The starting design is a helical minibinder of 90 residues that lays its second helix, and part of its third, against an anti-sigma factor antagonist from Nitrospirota.

Target sequence: MQITERRIGQSIILDLTGELSYANRTTFKAAVERSKRAGCRHLILNMQGVRFLDSSALGTLALLAQSFPAAQGMVSLLNPQSYVKEIITLANLHQILPVYNSEQDALAGSRLPAAG

Starting design: GYLEEFFETLQEAVEDIRAGDRAKQTQKAYVALALILEAFPDATEKQFRALAKLILKVGETKSAKDAEKYIKEISKLVKKVGKELAAAAQ

In silico complex, binder last:
């Protein structure tokens, strides 16, 4: 698992490559914690390079989605591969983890639209 | 802590079953997986997989009665895993 961190305004993009699994969970968790300490309000997980998710990764994503709204933040997914997107949908996580098909849309979606 | 929140989340999933809210039931099972990882950071993959199997049954069943039965099994396994981890730390 390799992770590249990019900061764009109040957003941090984590470019994930490889597998999100039980074996590498500490690497992913550390990157998330670094993003939180850096004051990240919008965490974007670039999933384009992610080839596999196991149940531990799905659990981590679910908890992350819930903990960010409570911490005045937002988590979203960027460019998951079709197989990975299907797994996320079967786990019903697509309802709490917005999925974007472009970085521009993810960055725009991380800003809440004006009410009215 | 995390373990208390874990069992509360499983009980909420049982209420989601009773309410017919399959999406929330499933989401809470996955949240519970994360909470057990936080409660047992030193768990082996084998210990995690054993717990995960039961936790995901709570997320998939349509029977609140069966879900409560799985939670009792989970409670026993959590106790066993906790003892194993305490023994390994010696």
């Amino acid at each position: 698992m390799q992770i590249t961190e990019r900061r764009i305004g109040q957003s941090i993009i984590l470019d994930l490559t490889g597998e999100l699994s039980y074996a590498n969970r500490t690497t992913f968790k550390a990157a998330v914690e670094r993003s939180k300490r850096a004051g990240c309000r919008h965490l974007i997980l670039n999933m384009q390079g992610v080839r596999f998710l196991d149940s531990s990764a799905l659990g981590t994503l679910a908890l992350l989605a819930q903990s960010f709204p409570a911490a005045q933040g937002m988590v979203s997914l960027l460019n998951p591969q079709s197989y990975v997107k299907e797994i996320i949908t079967l786990a019903n996580l697509h309802q709490i983890l917005p999925v974007y098909n472009s970085e521009q849309d993810a960055l725009a979606g991380s800003r809440l639209p004006a009410a009215g | 802590g995390y373990l208390e929140e874990f069992f509360e989340t499983l009980q909420e999933a049982v209420e989601d079953i009773r309410a017919g809210d399959r999406a929330k039931q499933t989401q809470k099972a996955y949240v519970a997986l994360a909470l057990i990882l936080e409660a047992f950071p030193d768990a082996t993959e084998k210990q995690f997989r054993a717990l995960a199997k039961l936790i995901l049954k709570v997320g998939e069943t349509k029977s609140a009665k069966d879900a409560e039965k799985y939670i009792k099994e989970i409670s026993k396994l959590v106790k066993k895993v906790g003892k194993e981890l305490a023994a390994a730390a010696q």

On the second helix, the binder's Tyr30 rests against the target's Leu58, Gly59 and Ala91. To one side, binder Gln27 hydrogen bonds to the backbone of target Asn92, and to the other, binder Glu38 forms a salt bridge with target Lys29. The following loop makes backbone hydrogen bonds to target Tyr22 and Arg25, and Phe48 of the binder's third helix lies against target Tyr22 and Ser56. All structures and effects on binding described here are computed, not measured.

The first step changes the binder's lysine 62 to aspartate, in a loop with no lasting contact with the target. Predicted affinity is essentially unchanged, and the starting design stays. The aspartate makes no steady contact either.

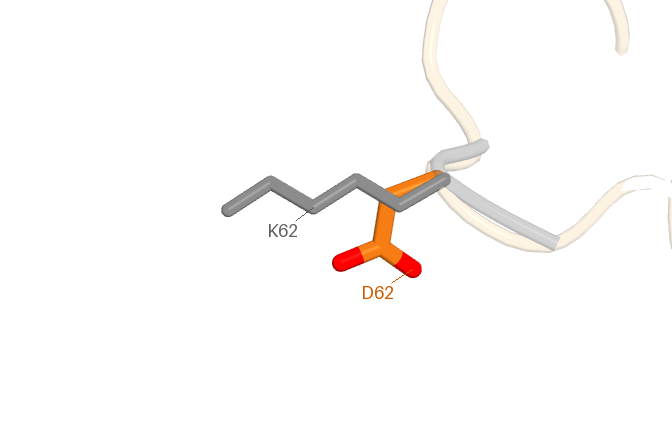
Lysine 62 to aspartate, with the old side chain gray and the new one orange; target residues, blue in these close-ups, are too distant to appear here. Throughout, dashed lines are the polar contacts of just the one model drawn; the text follows the consensus of the predictions, so the two can differ.

Step 2 changes tyrosine 30 to phenylalanine, removing the hydroxyl from the ring that touches target Leu58, Gly59 and Ala91. Predicted affinity decreases, so tyrosine is retained. Phenylalanine still meets Leu58 and Ala91 but loses Gly59, which suggests that the hydroxyl helps to fill this site or seat the ring.

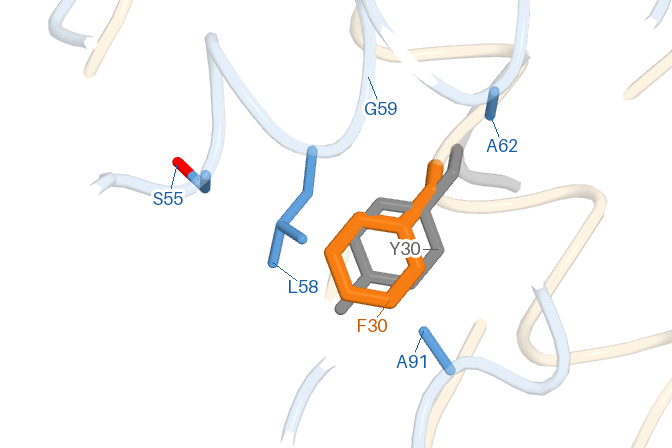
Tyrosine 30 to phenylalanine, with target Ser55, Leu58, Gly59, Ala62 and Ala91.

Step 3 combines alanine 43 to isoleucine with alanine 52 to glutamate. Ala43, in the binder's loop, bonds through its backbone to target Tyr22, while Ala52, on the third helix, only grazes target Ser55. The modelled interface improves, and both mutations are carried forward. Ile43 keeps the backbone bond and Glu52 hydrogen bonds to Ser55. Binder Arg49 gains a salt bridge with target Asp54, and binder Glu45 a backbone bond to Tyr22, although binder Gln27 loses a bond to target Gln95. The richer polar network may explain the result, but neither mutation can be credited alone.

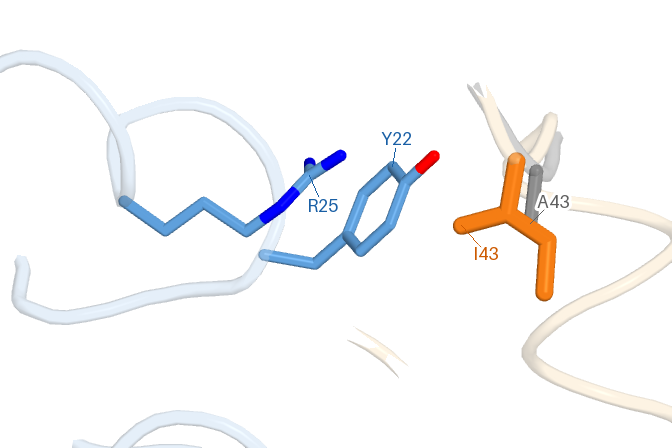
Alanine 43 to isoleucine, with target Tyr22 and Arg25.

Step 4 changes glutamate 73 to lysine on the fourth helix, outside the interface. There is no clear predicted gain or loss, and the mutation is dropped. Like the glutamate, the lysine finds no steady partner on the target.

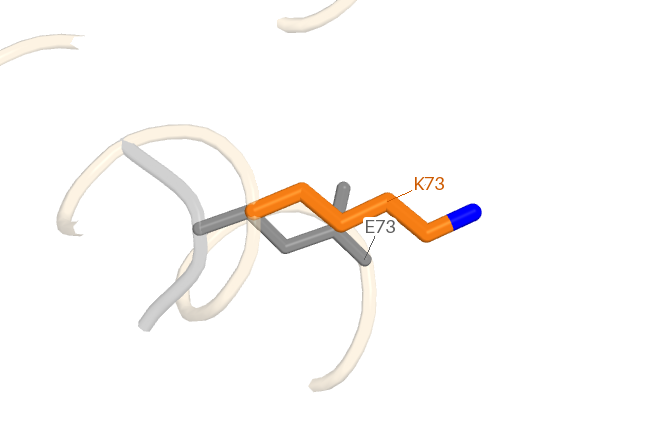
Glutamate 73 to lysine, with no target residue near enough to draw.

Step 5 repeats lysine 62 to aspartate in the best design so far, where the lysine still has no stable target contact. Predicted affinity again holds level, and lysine stays. The sign of this outlying charge seems to matter little.

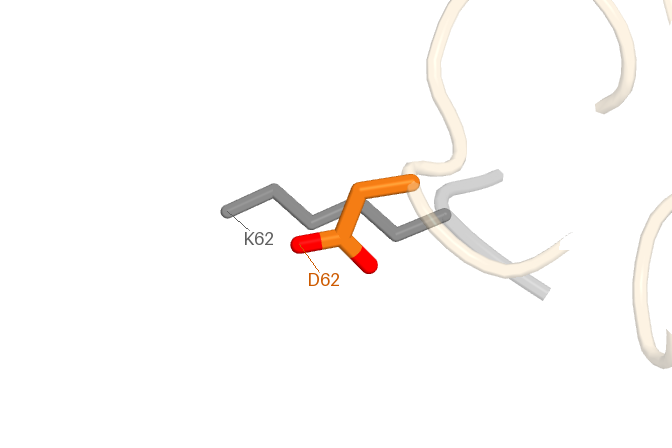
Lysine 62 to aspartate, with no target residue in range.

In step 6 the mutation is threonine 26 to isoleucine, at a second-helix position touching target Ala91. The modelled interface fares about the same, so threonine remains. Isoleucine touches the same alanine, and its extra hydrocarbon finds no new partner.

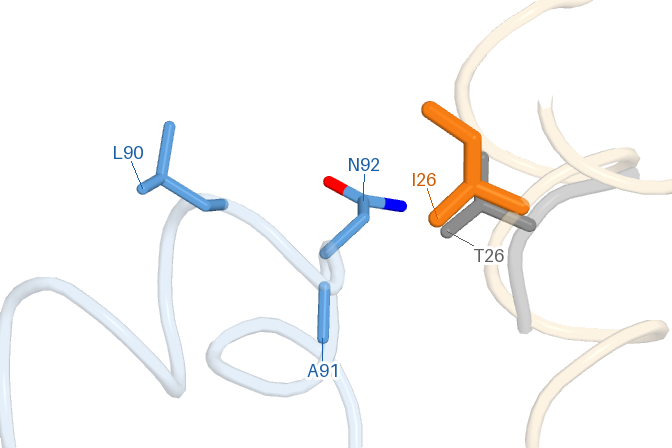
Threonine 26 to isoleucine, beside target Leu90, Ala91 and Asn92.

Step 7 pairs tyrosine 30 to phenylalanine with valine 31 to asparagine. The tyrosine now lies against target Ser55, Leu58 and Ala91, and the valine against target Ala62 and Gln66. The predicted loss is large, and both mutations are discarded. Phe30 keeps the ring's contacts, while Asn31 trades the valine's packing for a hydrogen bond to Gln66. Such a bond may poorly repay lost nonpolar contact, since an amide must give up water to form it. Phenylalanine was unfavorable alone, however, so both mutations may contribute.

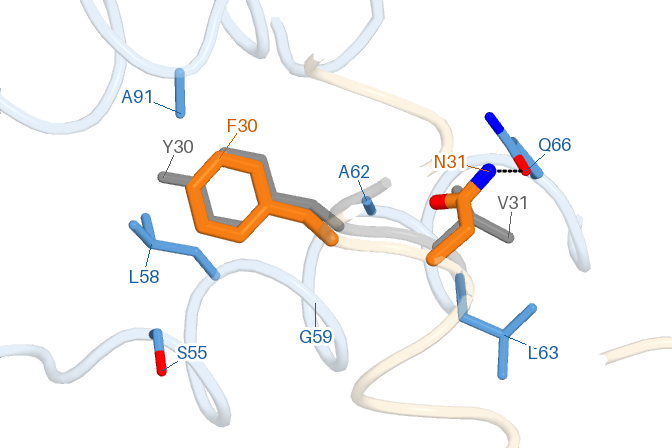
Tyrosine 30 to phenylalanine and valine 31 to asparagine, with target residues including Leu58, Ala62, Gln66 and Ala91.

Step 8 changes alanine 23 to aspartate and phenylalanine 48 to asparagine. The alanine, on the second helix, touches target Asn92, and the phenylalanine covers target Tyr22 and Ser56. The pair is predicted to weaken binding and is not kept. Asp23 adds a hydrogen bond to target Gln95, and Asn48 bonds to Ser56 while still touching Tyr22. The new bonds plausibly fail to replace the ring's broad surface, though the two effects cannot be separated.

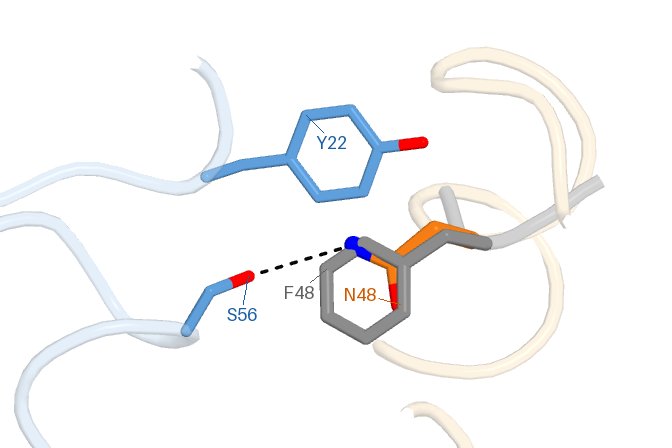
Phenylalanine 48 to asparagine, with target Tyr22 and Ser56.

Step 9 changes phenylalanine 6 to histidine on the first helix, where the old ring has no steady target contact. Predicted affinity increases, and this becomes the best design so far. His6 also stays off the target, and the only new contact is between binder Tyr30 and target Gly59. An indirect shift in helix packing is possible, but the contacts do not establish a cause.

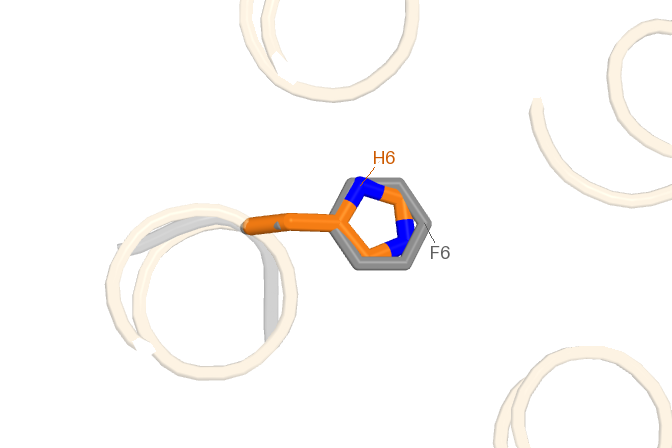
Phenylalanine 6 to histidine, with no target residue close enough to show.

Step 10 changes tyrosine 30 to valine, replacing the ring that spans target Ser55, Leu58, Gly59 and Ala91. The modelled interface deteriorates sharply, and tyrosine stays. Valine reaches only Gly59. Its short, branched side chain apparently cannot bridge from the target helix bearing Leu58 to the one bearing Ala91.

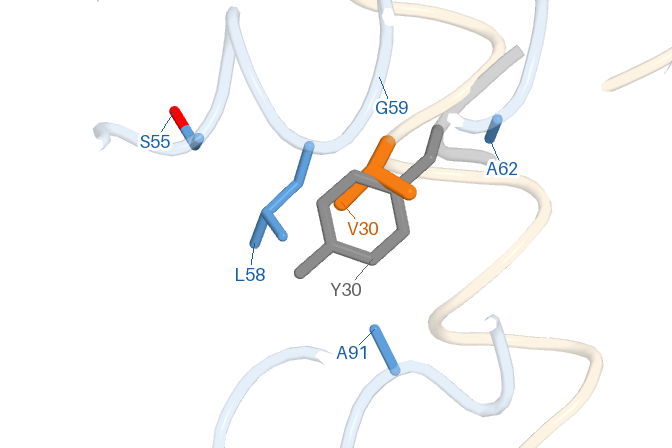
Tyrosine 30 to valine, with target Ser55, Leu58, Gly59, Ala62 and Ala91.

Step 11 changes alanine 34 to glycine, where the second helix meets target Gly59 and Leu63. The result is a predicted gain, and the glycine is carried forward. Gly34 only brushes target Gly59, Thr60 and Leu63. Binder Leu37 moves from target Tyr22 and Arg25 to Ser56, and the backbone of binder Ile43 gains a bond to Arg25. Glycine usually costs a helix some stability, but losing the methyl group here may let the neighboring residues settle more favorably.

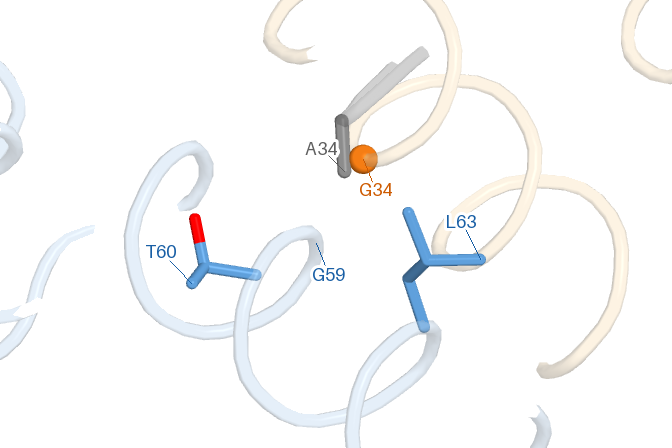
Alanine 34 to glycine, opposite target Gly59, Thr60 and Leu63.

Step 12 combines glutamine 27 to serine with phenylalanine 48 to methionine. The glutamine lies against target Asn92 and bonds to its backbone, and the phenylalanine rests on target Tyr22 and Ser56. Predicted affinity scarcely moves, and neither mutation is adopted. Ser27 loses the bond and only skims the target, while Met48 keeps the ring's partners. A long nonpolar chain may be able to stand in for the ring, although the two mutations could also offset each other.

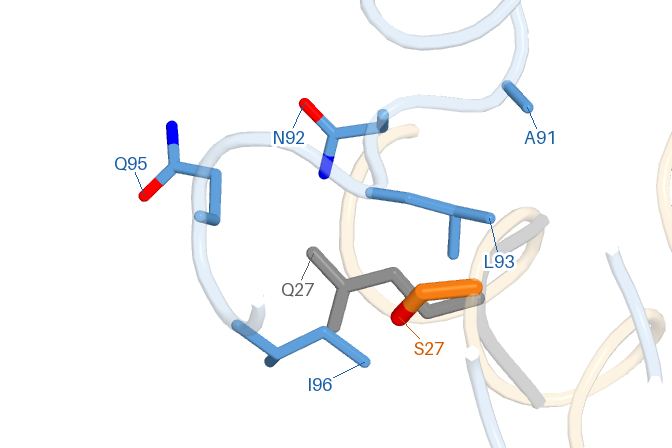
Glutamine 27 to serine, with target Ala91, Asn92, Leu93, Gln95 and Ile96.

Step 13 changes alanine 23 to tyrosine, next to target Asn92. Predicted affinity is much as before, and alanine stays. The tyrosine still touches only Asn92, which binder Thr26 now meets as well. This edge of the interface seems to accept bulk without rewarding it.

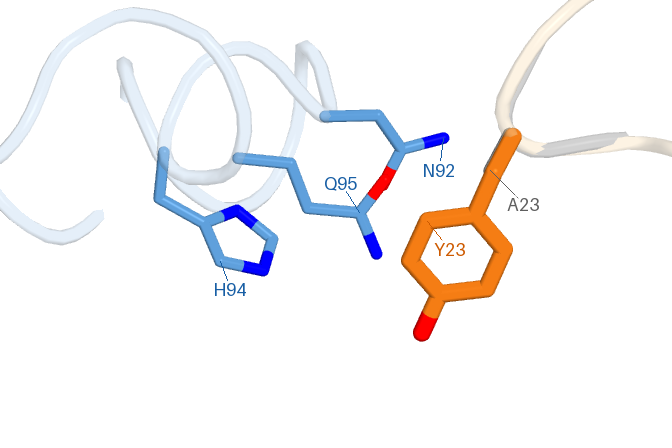
Alanine 23 to tyrosine, near target Asn92, His94 and Gln95.

Step 14 changes phenylalanine 48 to valine, over target Tyr22 and Ser56. Predicted affinity is lower, so phenylalanine is retained. Valine touches Tyr22 but not Ser56, and the backbone bond from binder Ile43 to target Arg25 disappears. Together with the asparagine and methionine variants, this suggests that the side chain must be long enough to pack against both Tyr22 and Ser56.

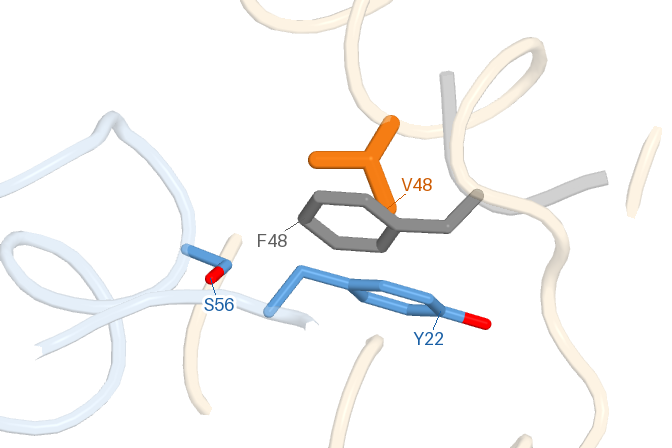
Phenylalanine 48 to valine, with target Tyr22 and Ser56.

In step 15 the mutation is valine 31 to isoleucine, against target Ala62 and Gln66. The modelled interface neither improves nor deteriorates appreciably, and valine remains. Isoleucine keeps the same partners, so valine probably already supplies the nonpolar surface this patch can use.

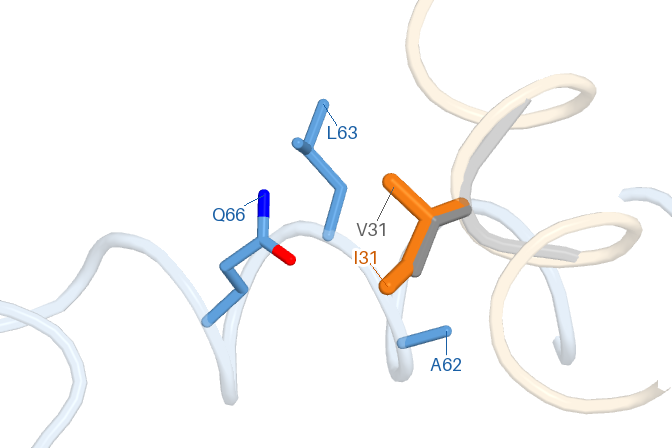
Valine 31 to isoleucine, with target Ala62, Leu63 and Gln66.

Step 16 pairs phenylalanine 48 to tyrosine with glutamate 52 to glutamine. The ring sits on target Tyr22 and Ser56, and the glutamate bonds to target Ser55. Predicted affinity is about equal, and the pair is set aside. Tyr48 preserves the packing and adds hydrogen bonds to Ser55 and the Ser56 backbone, while Gln52 still bonds to Ser55. Unless their effects cancel, neither the added hydroxyl nor the lost charge appears to matter much.

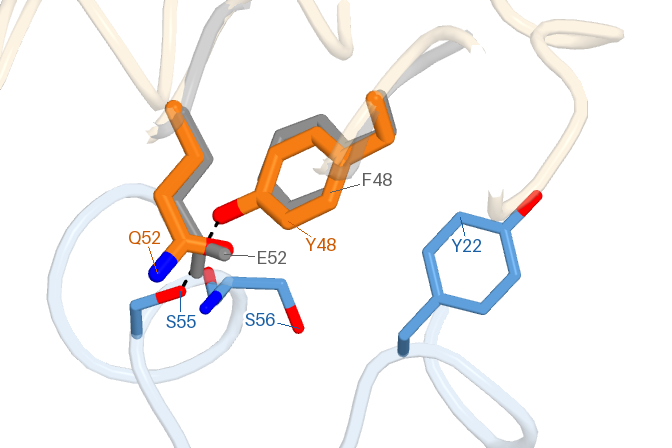
Phenylalanine 48 to tyrosine and glutamate 52 to glutamine, with target Tyr22, Ser55 and Ser56.

Step 17 changes glutamine 27 to histidine, replacing the amide that bonds to the backbone of target Asn92. The mutation is predicted to weaken binding, and glutamine stays. His27 leaves Asn92 for target Ile96, and binder Ile43 loses its bond to target Arg25. Serine, alongside Met48, also gave up the Asn92 bond with no net cost, so a poor fit of the rigid ring may matter more than the missing bond.

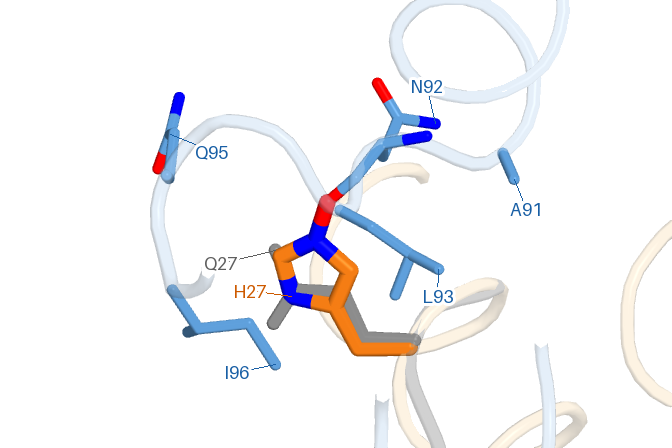
Glutamine 27 to histidine, with target Ala91, Asn92, Leu93, Gln95 and Ile96.

The best design overall is the one from step 11, which carries phenylalanine 6 to histidine, alanine 34 to glycine, alanine 43 to isoleucine and alanine 52 to glutamate. Its predicted affinity is far higher than that of the starting design, and its interface is modelled with confidence.

Final design: GYLEEHFETLQEAVEDIRAGDRAKQTQKAYVALGLILEAFPDITEKQFRALEKLILKVGETKSAKDAEKYIKEISKLVKKVGKELAAAAQ

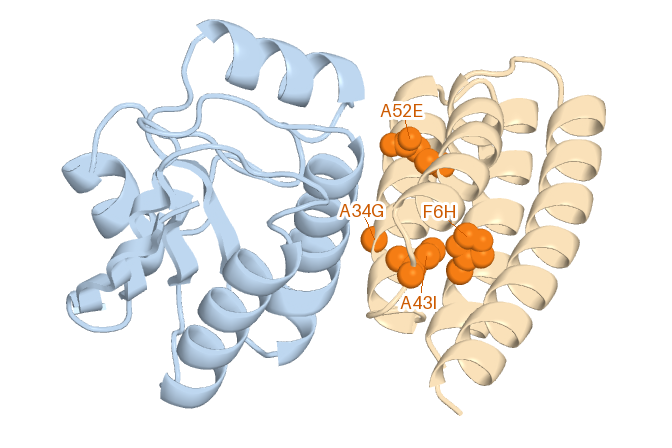
The final complex, with the target pale blue, the binder pale orange and the side chains that differ from the start as orange spheres.

Against this target, the predictions favor a binder anchored by large side chains at positions 30 and 48. At 30, tyrosine reaches across target Ser55, Leu58 and Ala91, and is preferred to phenylalanine and strongly preferred to valine. At 48, phenylalanine covers target Tyr22 and Ser56, and methionine and tyrosine appear tolerated in the pairs tested. Between these anchors, the models favor valine or isoleucine at binder position 31, and glycine over alanine at 34, opposite target Gly59 and Leu63.

Polar contacts surround this core in the favored design: the binder's loop backbone bonds to target Tyr22 and Arg25, binder Glu38 and Arg49 pair with target Lys29 and Asp54, and binder Gln27 and Glu52 bond to target Asn92 and Ser55. Binder Ile43 and Glu52 are favored as a pair, and His6 for reasons that remain unclear. The predictions argue against shortening either anchor, placing histidine at binder position 27, or trading nonpolar packing at 31 or 48 for a hydrogen bond, and they show no benefit from reversing the outlying charges at 62 and 73.